# Side-chain substitutions in a minibinder designed against PurS

Target sequence: MRVVVSITRKDGLSDPEGATTAKALRQLGYPVGEVHFGRTITLEVDAADAAAARAAATDMCTRLLANPVIEDFTVFVSEGEAVR

Starting binder sequence: SLEMKIVGLVAGLMEGITSGVILARAKGLSIDKLNEIYEKVDSAVFEYVEEGADEKYIIKKLEDIAEELSETIEDIKNN

Computed backbone of the complex, before any changes:
Amino acid sequence: MRVVVSITRKDGLSDPEGATTAKALRQLGYPVGEVHFGRTITLEVDAADAAAARAAATDMCTRLLANPVIEDFTVFVSEGEAVR
Amino acid sequence: SLEMKIVGLVAGLMEGITSGVILARAKGLSIDKLNEIYEKVDSAVFEYVEEGADEKYIIKKLEDIAEELSETIEDIKNN
């Protein structure tokens, strides 16, 4: 199953990369407010169903992929035709 | 420009911290030092963005933090 993980800064925490990028964009004349950086990880999970794939990907984020002090993550499992 | 150098230094530091965290966690090592380095980057960026600190001053701080990060990652690799 195809799984997409989105990893972002926890709500209320600063985003240094976002902050410096926003400042630079405004100096170039772009009318931006806050800019938030994150990363997307796409992986294949060999699992019996979507619930099992989601549980495995959640465990991967909890144990390895995300920094638990400063980051949150969301897991999306592709179920065929629905992702467009 | 000095502003783009700051953008690049912050981007590089954040990527290095992310990679370092994954490496430390894969080896079962603490991520406390990496989170401390993150806080130093955050503080320097606050001075720059919110308090208007001089660009050359901020670049020096970020470069010192980059050296500390490099040493920390090396320690993780060698454990």

The target is PurS, a subunit of phosphoribosylformylglycinamidine synthase from Actinomycetota, and the binder has 79 residues. The site spans a target helix running through P16, E17, T20, K23, A24 and Q27, the nearby S14 and R39, and a helix end and loop from T62 to I70. The binder's first two helices and their connecting loop lie across it.

Nothing here was measured: all structures and effects on binding are computed predictions. Each mutant is built from and compared with the reference, the best design up to that point.

## E3→M

Binder E3, in the first helix, rests against target A24 and Q27. I would call E3→M neutral for predicted binding, and the reference stands. Methionine meets the same residues, suggesting that this contact does not need a charge.

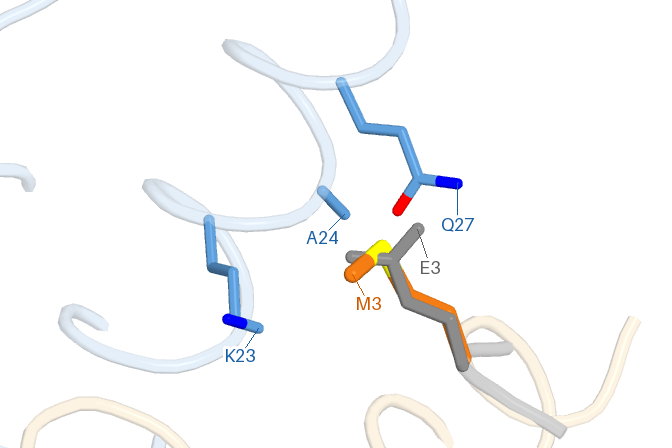
E3→M near target K23, A24 and Q27, with the old side chain gray, the new one orange and target residues blue. Dashes in these pictures mark polar contacts in a single prediction; some don't hold up in repeat predictions, and the text doesn't count them.

## E3→R and R25→Y

Binder E3 touches target A24 and Q27, while binder R25 hydrogen-bonds to the backbone of target T62 and A66 and lies against R63, L64 and P68. Relative to the reference, the pair is likely very detrimental to binding. No reliable bound arrangement emerges. Tyrosine may be unable to reproduce the backbone bonds, or arginine may be repelled by target K23.

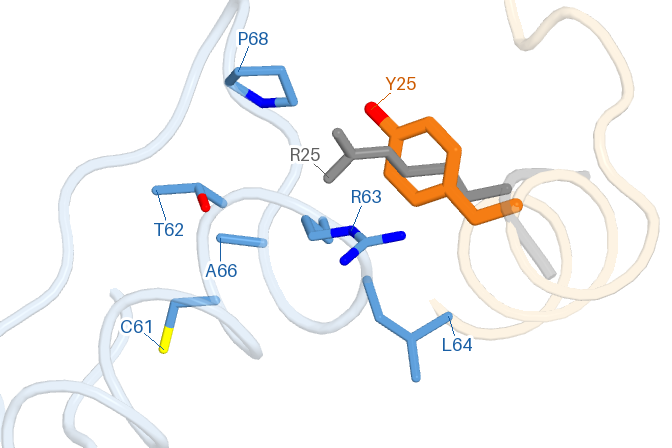
R25→Y with target T62, R63, L64, A66 and P68.

## Y38→T and D42→E

In the binder's second helix, Y38 bonds to the backbone of target S14 and contacts P16 and I70; binder D42 bonds to S14 and touches P16. Taken together, the substitutions appear binding-neutral in the model and are not kept. T38 only grazes target R9 and I70, but E42 forms a salt bridge with R9, which may offset the lost ring.

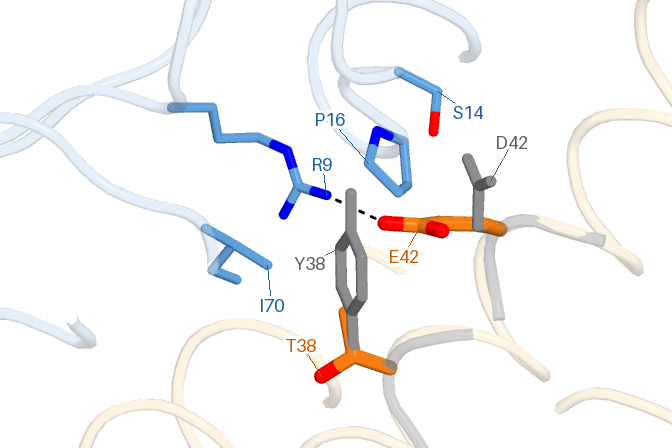
Y38→T and D42→E with target R9, S14, P16 and I70.

## I6→V and D42→L

Binder I6 skims target T20, and binder D42 contacts target S14 and P16. The computed verdict is neutral for binding, leaving the reference unchanged. V6 remains peripheral, while L42 leans on S14 and P16 without a hydrogen bond, so that bond seems dispensable here.

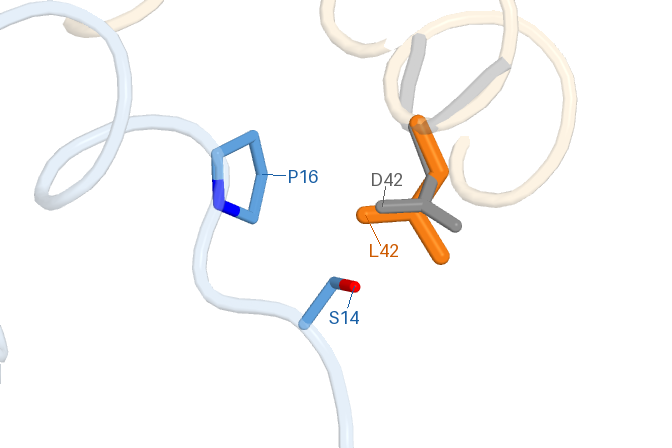
D42→L with target S14 and P16.

## V21→L and Y48→A

Binder V21 sits against target N67, and binder Y48 covers target T20 and K23. With these substitutions, predicted affinity falls sharply. L21 additionally reaches target A66, whereas A48 has only a backbone hydrogen bond to K23. Loss of the aromatic cover is a plausible cause, although crowding by leucine cannot be excluded.

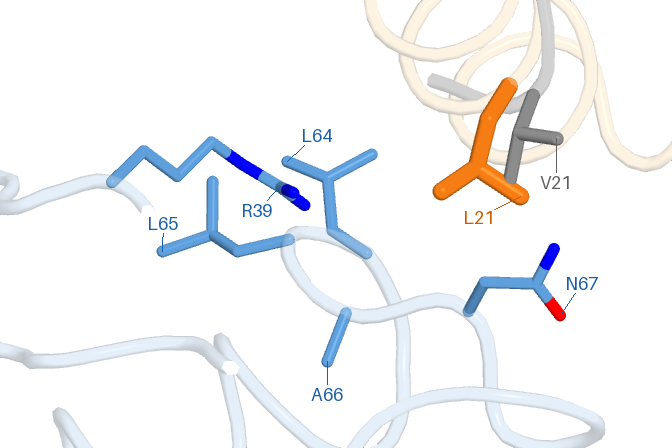
V21→L with target R39, L64, A66 and N67.

## R25→Q

Binder R25, in the first helix, bonds to the backbone of target T62 and A66 and contacts R63, L64 and P68. R25→Q is a predicted gain, and this mutant becomes the reference. Glutamine bonds to the backbone of L64 and A66 and packs against L64. A shorter, neutral amide may suit this helix end better than a positive charge beside target R63.

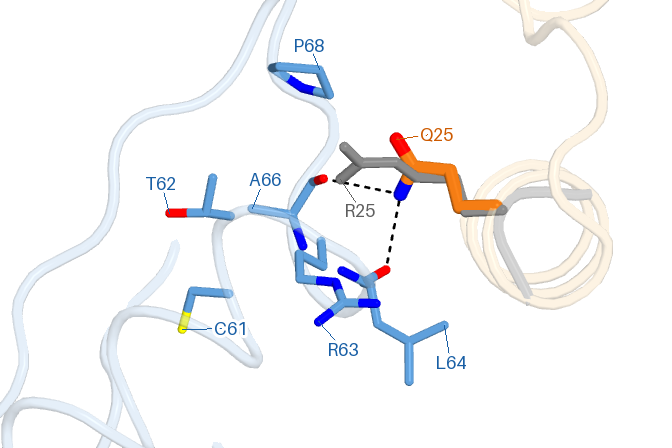
R25→Q with target T62, R63, L64, A66 and P68.

## I31→H and Y38→Q

Binder I31, in the loop, rests on target P68, while binder Y38 engages target S14, P16 and I70. I would call the pair a loss for predicted binding. H31 only brushes N67 and P68, and Q38 retains just I70. Binder D42 trades its bond to target S14 for a salt bridge with R9. Reduced nonpolar packing at either substituted position may be responsible.

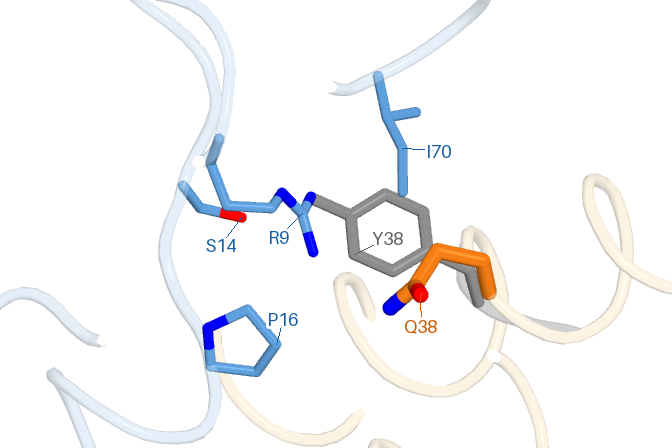
Y38→Q with target R9, S14, P16 and I70.

## A11→N

Binder A11, in the first helix, lies against target E17. Relative to the reference, A11→N is likely beneficial for binding, and it is carried forward. Asparagine makes only light contact with target E17 and F37, while binder M14 now meets E17. A polar amide may suit this charged neighborhood, but the contacts offer no clear explanation.

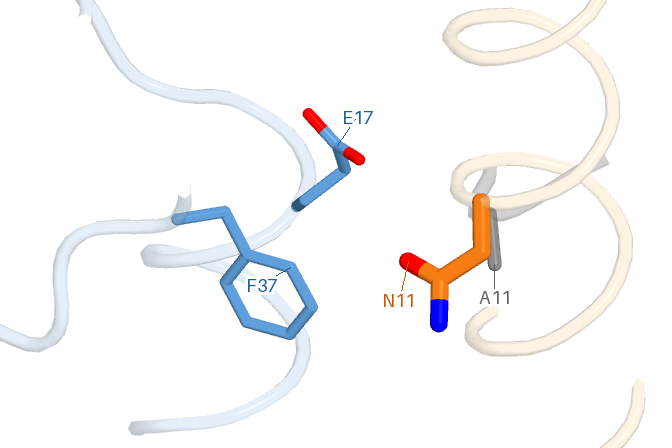
A11→N with target E17 and F37.

## E3→M alongside N11 and Q25

Binder E3 still touches target A24 and Q27. On its own, E3→M again appears binding-neutral in the prediction and is not adopted. Methionine keeps the same partners, so extra hydrophobicity seems to add little here.

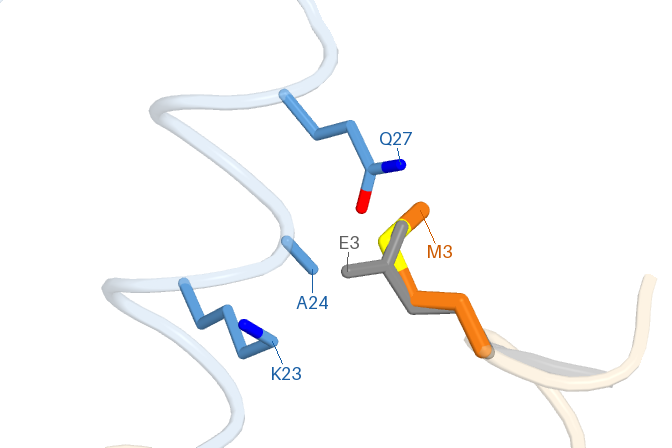
E3→M with target K23, A24 and Q27.

## M14→F and Y48→N

Binder M14 contacts target E17, and binder Y48 lies over target T20 and K23. The modelled verdict is destabilizing for binding. F14 touches P16 and E17, while N48 hydrogen-bonds to K23 but leaves T20. As with alanine at 48, polar bonding may not repay the lost ring, though phenylalanine could share the blame.

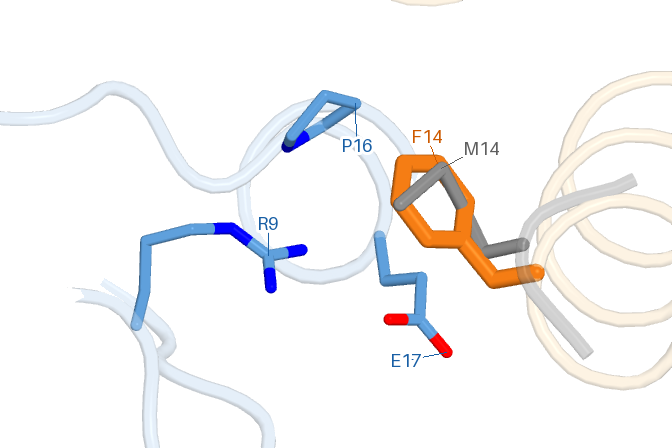
M14→F with target R9, P16 and E17.

## I6→M and V10→Q

Binder I6 lies at the fringe of target T20, and binder V10 sits on target P16 and E17. With both replaced, expected affinity falls. M6 finds no stable partner, while Q10 keeps valine's contacts and adds a hydrogen bond to T20. Binder E3, V7 and V41 lose contact with target A24, T20 and P16 respectively, suggesting that the longer glutamine unseats its neighbors.

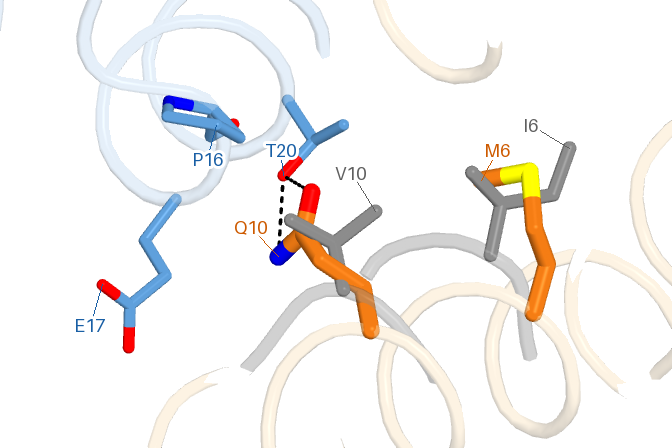
V10→Q and I6→M with target P16, E17 and T20.

## M14→Y and Q25→R

Binder M14 touches target E17, and binder Q25 bonds to the backbone of target L64 and A66. The pair is a predicted loss. Y14 contacts target R9 and E17 and hydrogen-bonds to R39 and E71, while R25 resumes its original contacts. Undoing the favorable glutamine probably contributes, leaving the effect of tyrosine unresolved.

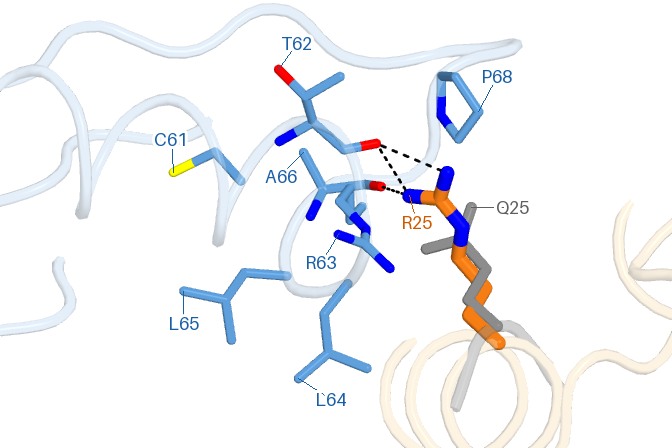
Q25→R with target T62, R63, L64, A66 and P68.

## D42→Y and Y48→L

Binder D42 hydrogen-bonds to target S14, and binder Y48 covers target T20 and K23. I would count this mutant as unfavorable for predicted binding. Y42 merely rests on S14, L48 scarcely reaches T20 and K23, and binder V49 leaves T20. New salt bridges from binder E3 and E55 to target K23 apparently fail to compensate. Thinner cover of the target helix is a possible cause, as is bulk at 42.

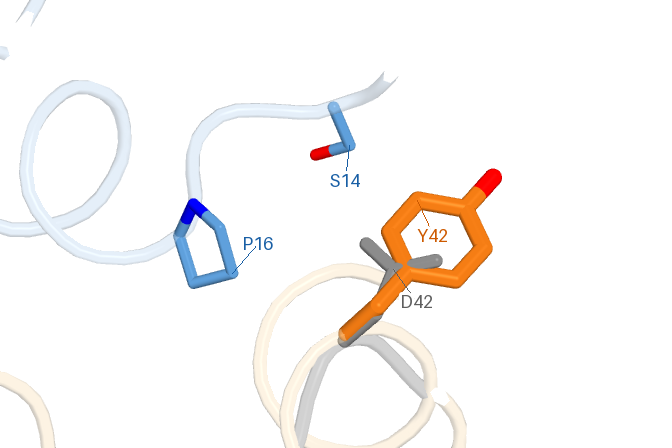
D42→Y with target S14 and P16.

## V10→L

Binder V10 packs against target P16 and E17. Relative to the reference, V10→L is likely strongly detrimental to binding. Leucine contacts P16 and T20 but not E17, and binder V7 and V41 lose their hold on target T20 and P16, as they do with Q10. The space seems too tight for a longer side chain, even a hydrophobic one.

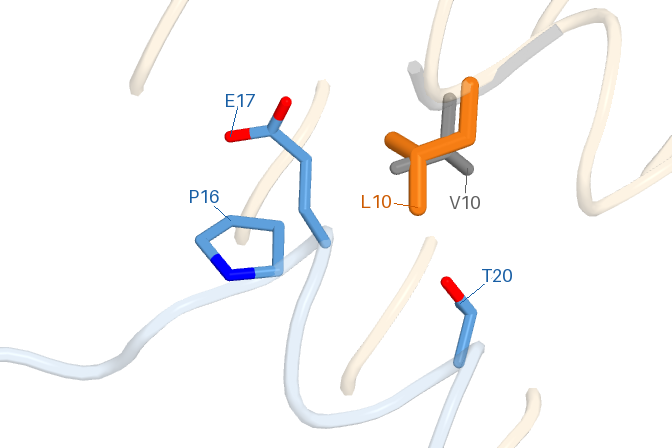
V10→L with target P16, E17 and T20.

## E3→W

Binder E3 lies against target A24 and Q27. Taken on its own, E3→W appears neutral for computed binding, and the reference stays. Tryptophan keeps both contacts, reaches target L28 and hydrogen-bonds to Q27. Added contact at this edge of the site seems to be worth little.

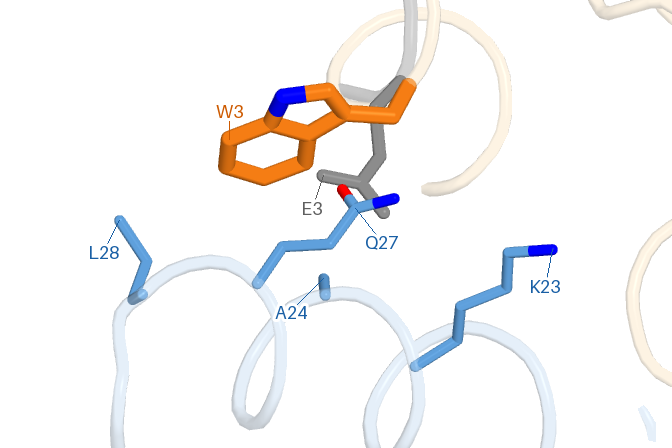
E3→W with target K23, A24, Q27 and L28.

## E3→D and D42→S

Binder E3 contacts target A24 and Q27, and binder D42 bonds to target S14. The predicted verdict is stabilizing for binding, and both substitutions enter the reference. D3 makes only slight contact with A24 and Q27, while S42 preserves the bond to S14. Serine may supply that bond at a lower desolvation cost, but the contacts do not explain the gain, and neither substitution is tested alone.

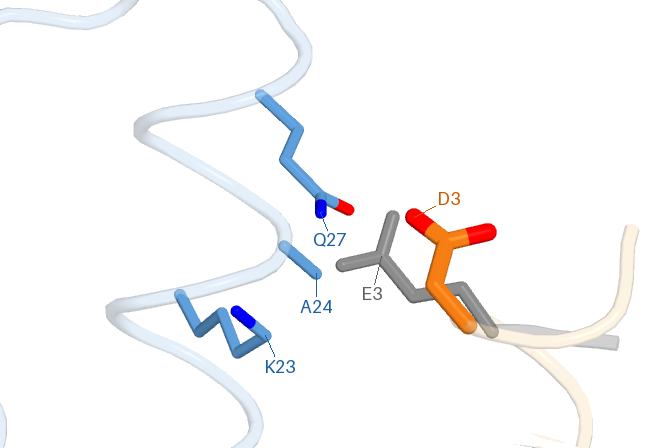
E3→D with target K23, A24 and Q27.

## V10→G and V45→R

Binder V10 touches target P16 and E17, and binder V45, in the second helix, touches target P16 and T20. With these substitutions, predicted affinity drops steeply. The model finds no dependable placement for the binder. Glycine removes packing and can weaken a helix, while arginine brings bulk and charge to a nonpolar contact; either could be responsible.

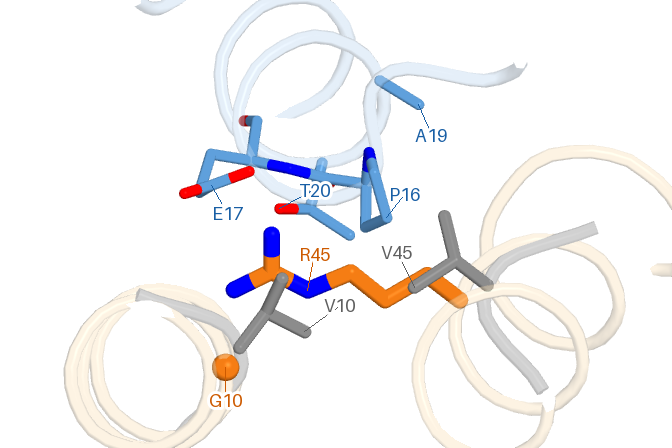
V45→R and V10→G with target P16, E17, A19 and T20.

## V7→S

Binder V7, in the first helix, rests on target T20. The substitution is computed to be neutral and is not retained. Serine hardly reaches T20, suggesting that this contact matters little while binder V45, Y48 and V49 also surround that residue.

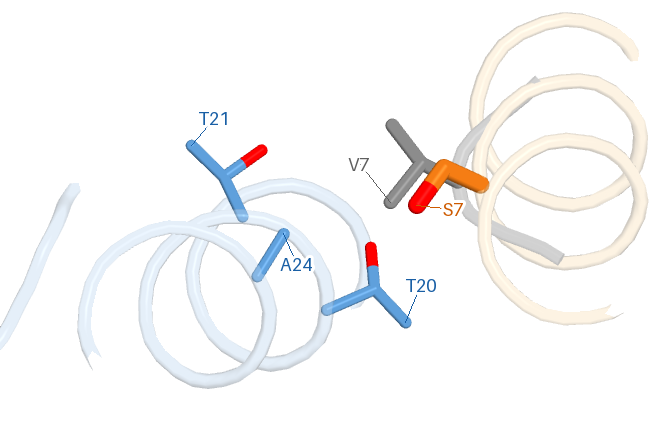
V7→S with target T20, T21 and A24.

## The resulting design

The best design carries E3→D, A11→N, R25→Q and D42→S. It is predicted to bind far better than the starting design, with a confidently modelled interface.

Final binder sequence: SLDMKIVGLVNGLMEGITSGVILAQAKGLSIDKLNEIYEKVSSAVFEYVEEGADEKYIIKKLEDIAEELSETIEDIKNN

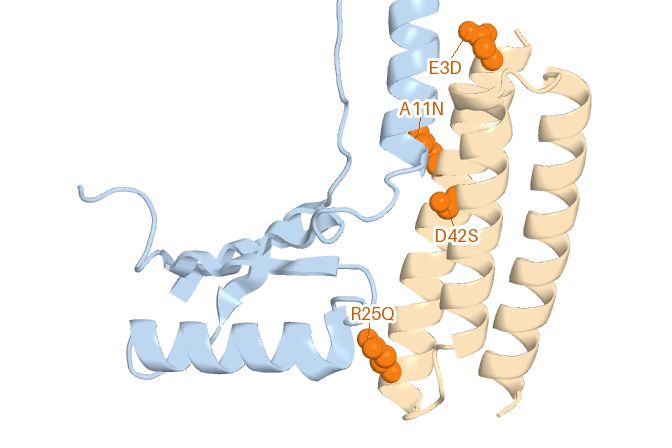
The whole final complex, with the target pale blue, the binder pale orange and side chains that differ from the start as orange spheres.

## What the predictions favor at this site

The predictions favor close, compact packing around target P16 and T20, supplied by binder V10, V41, V45 and V49. The clearest case is binder position 10, where valine is preferred to leucine. Tyrosine appears best at 48, over target T20 and K23: all mutants replacing it fare worse, though each carries a second substitution. Binder Y38 bridges target S14, P16 and I70, but threonine is tolerated there when paired with E42.

Among polar positions, the model favors glutamine at binder 25, bonding to the backbone of target L64 and A66, and asparagine at 11, beside target E17. Serine at 42 and aspartate at 3 are supported only as a pair. Binder T18, V21, I22, I31 and N35 complete the interface against target R39, L64 and N67 to V69, but none is tested individually.

Binder positions 3 and 7 accept some variation with little predicted effect. The changes to avoid are lengthening residue 10, removing the ring at 48 and restoring arginine at 25, along with the pairs G10 with R45, R3 with Y25, and H31 with Q38. Extra hydrogen bonds or salt bridges are not enough to raise predicted affinity when the central packing is disturbed.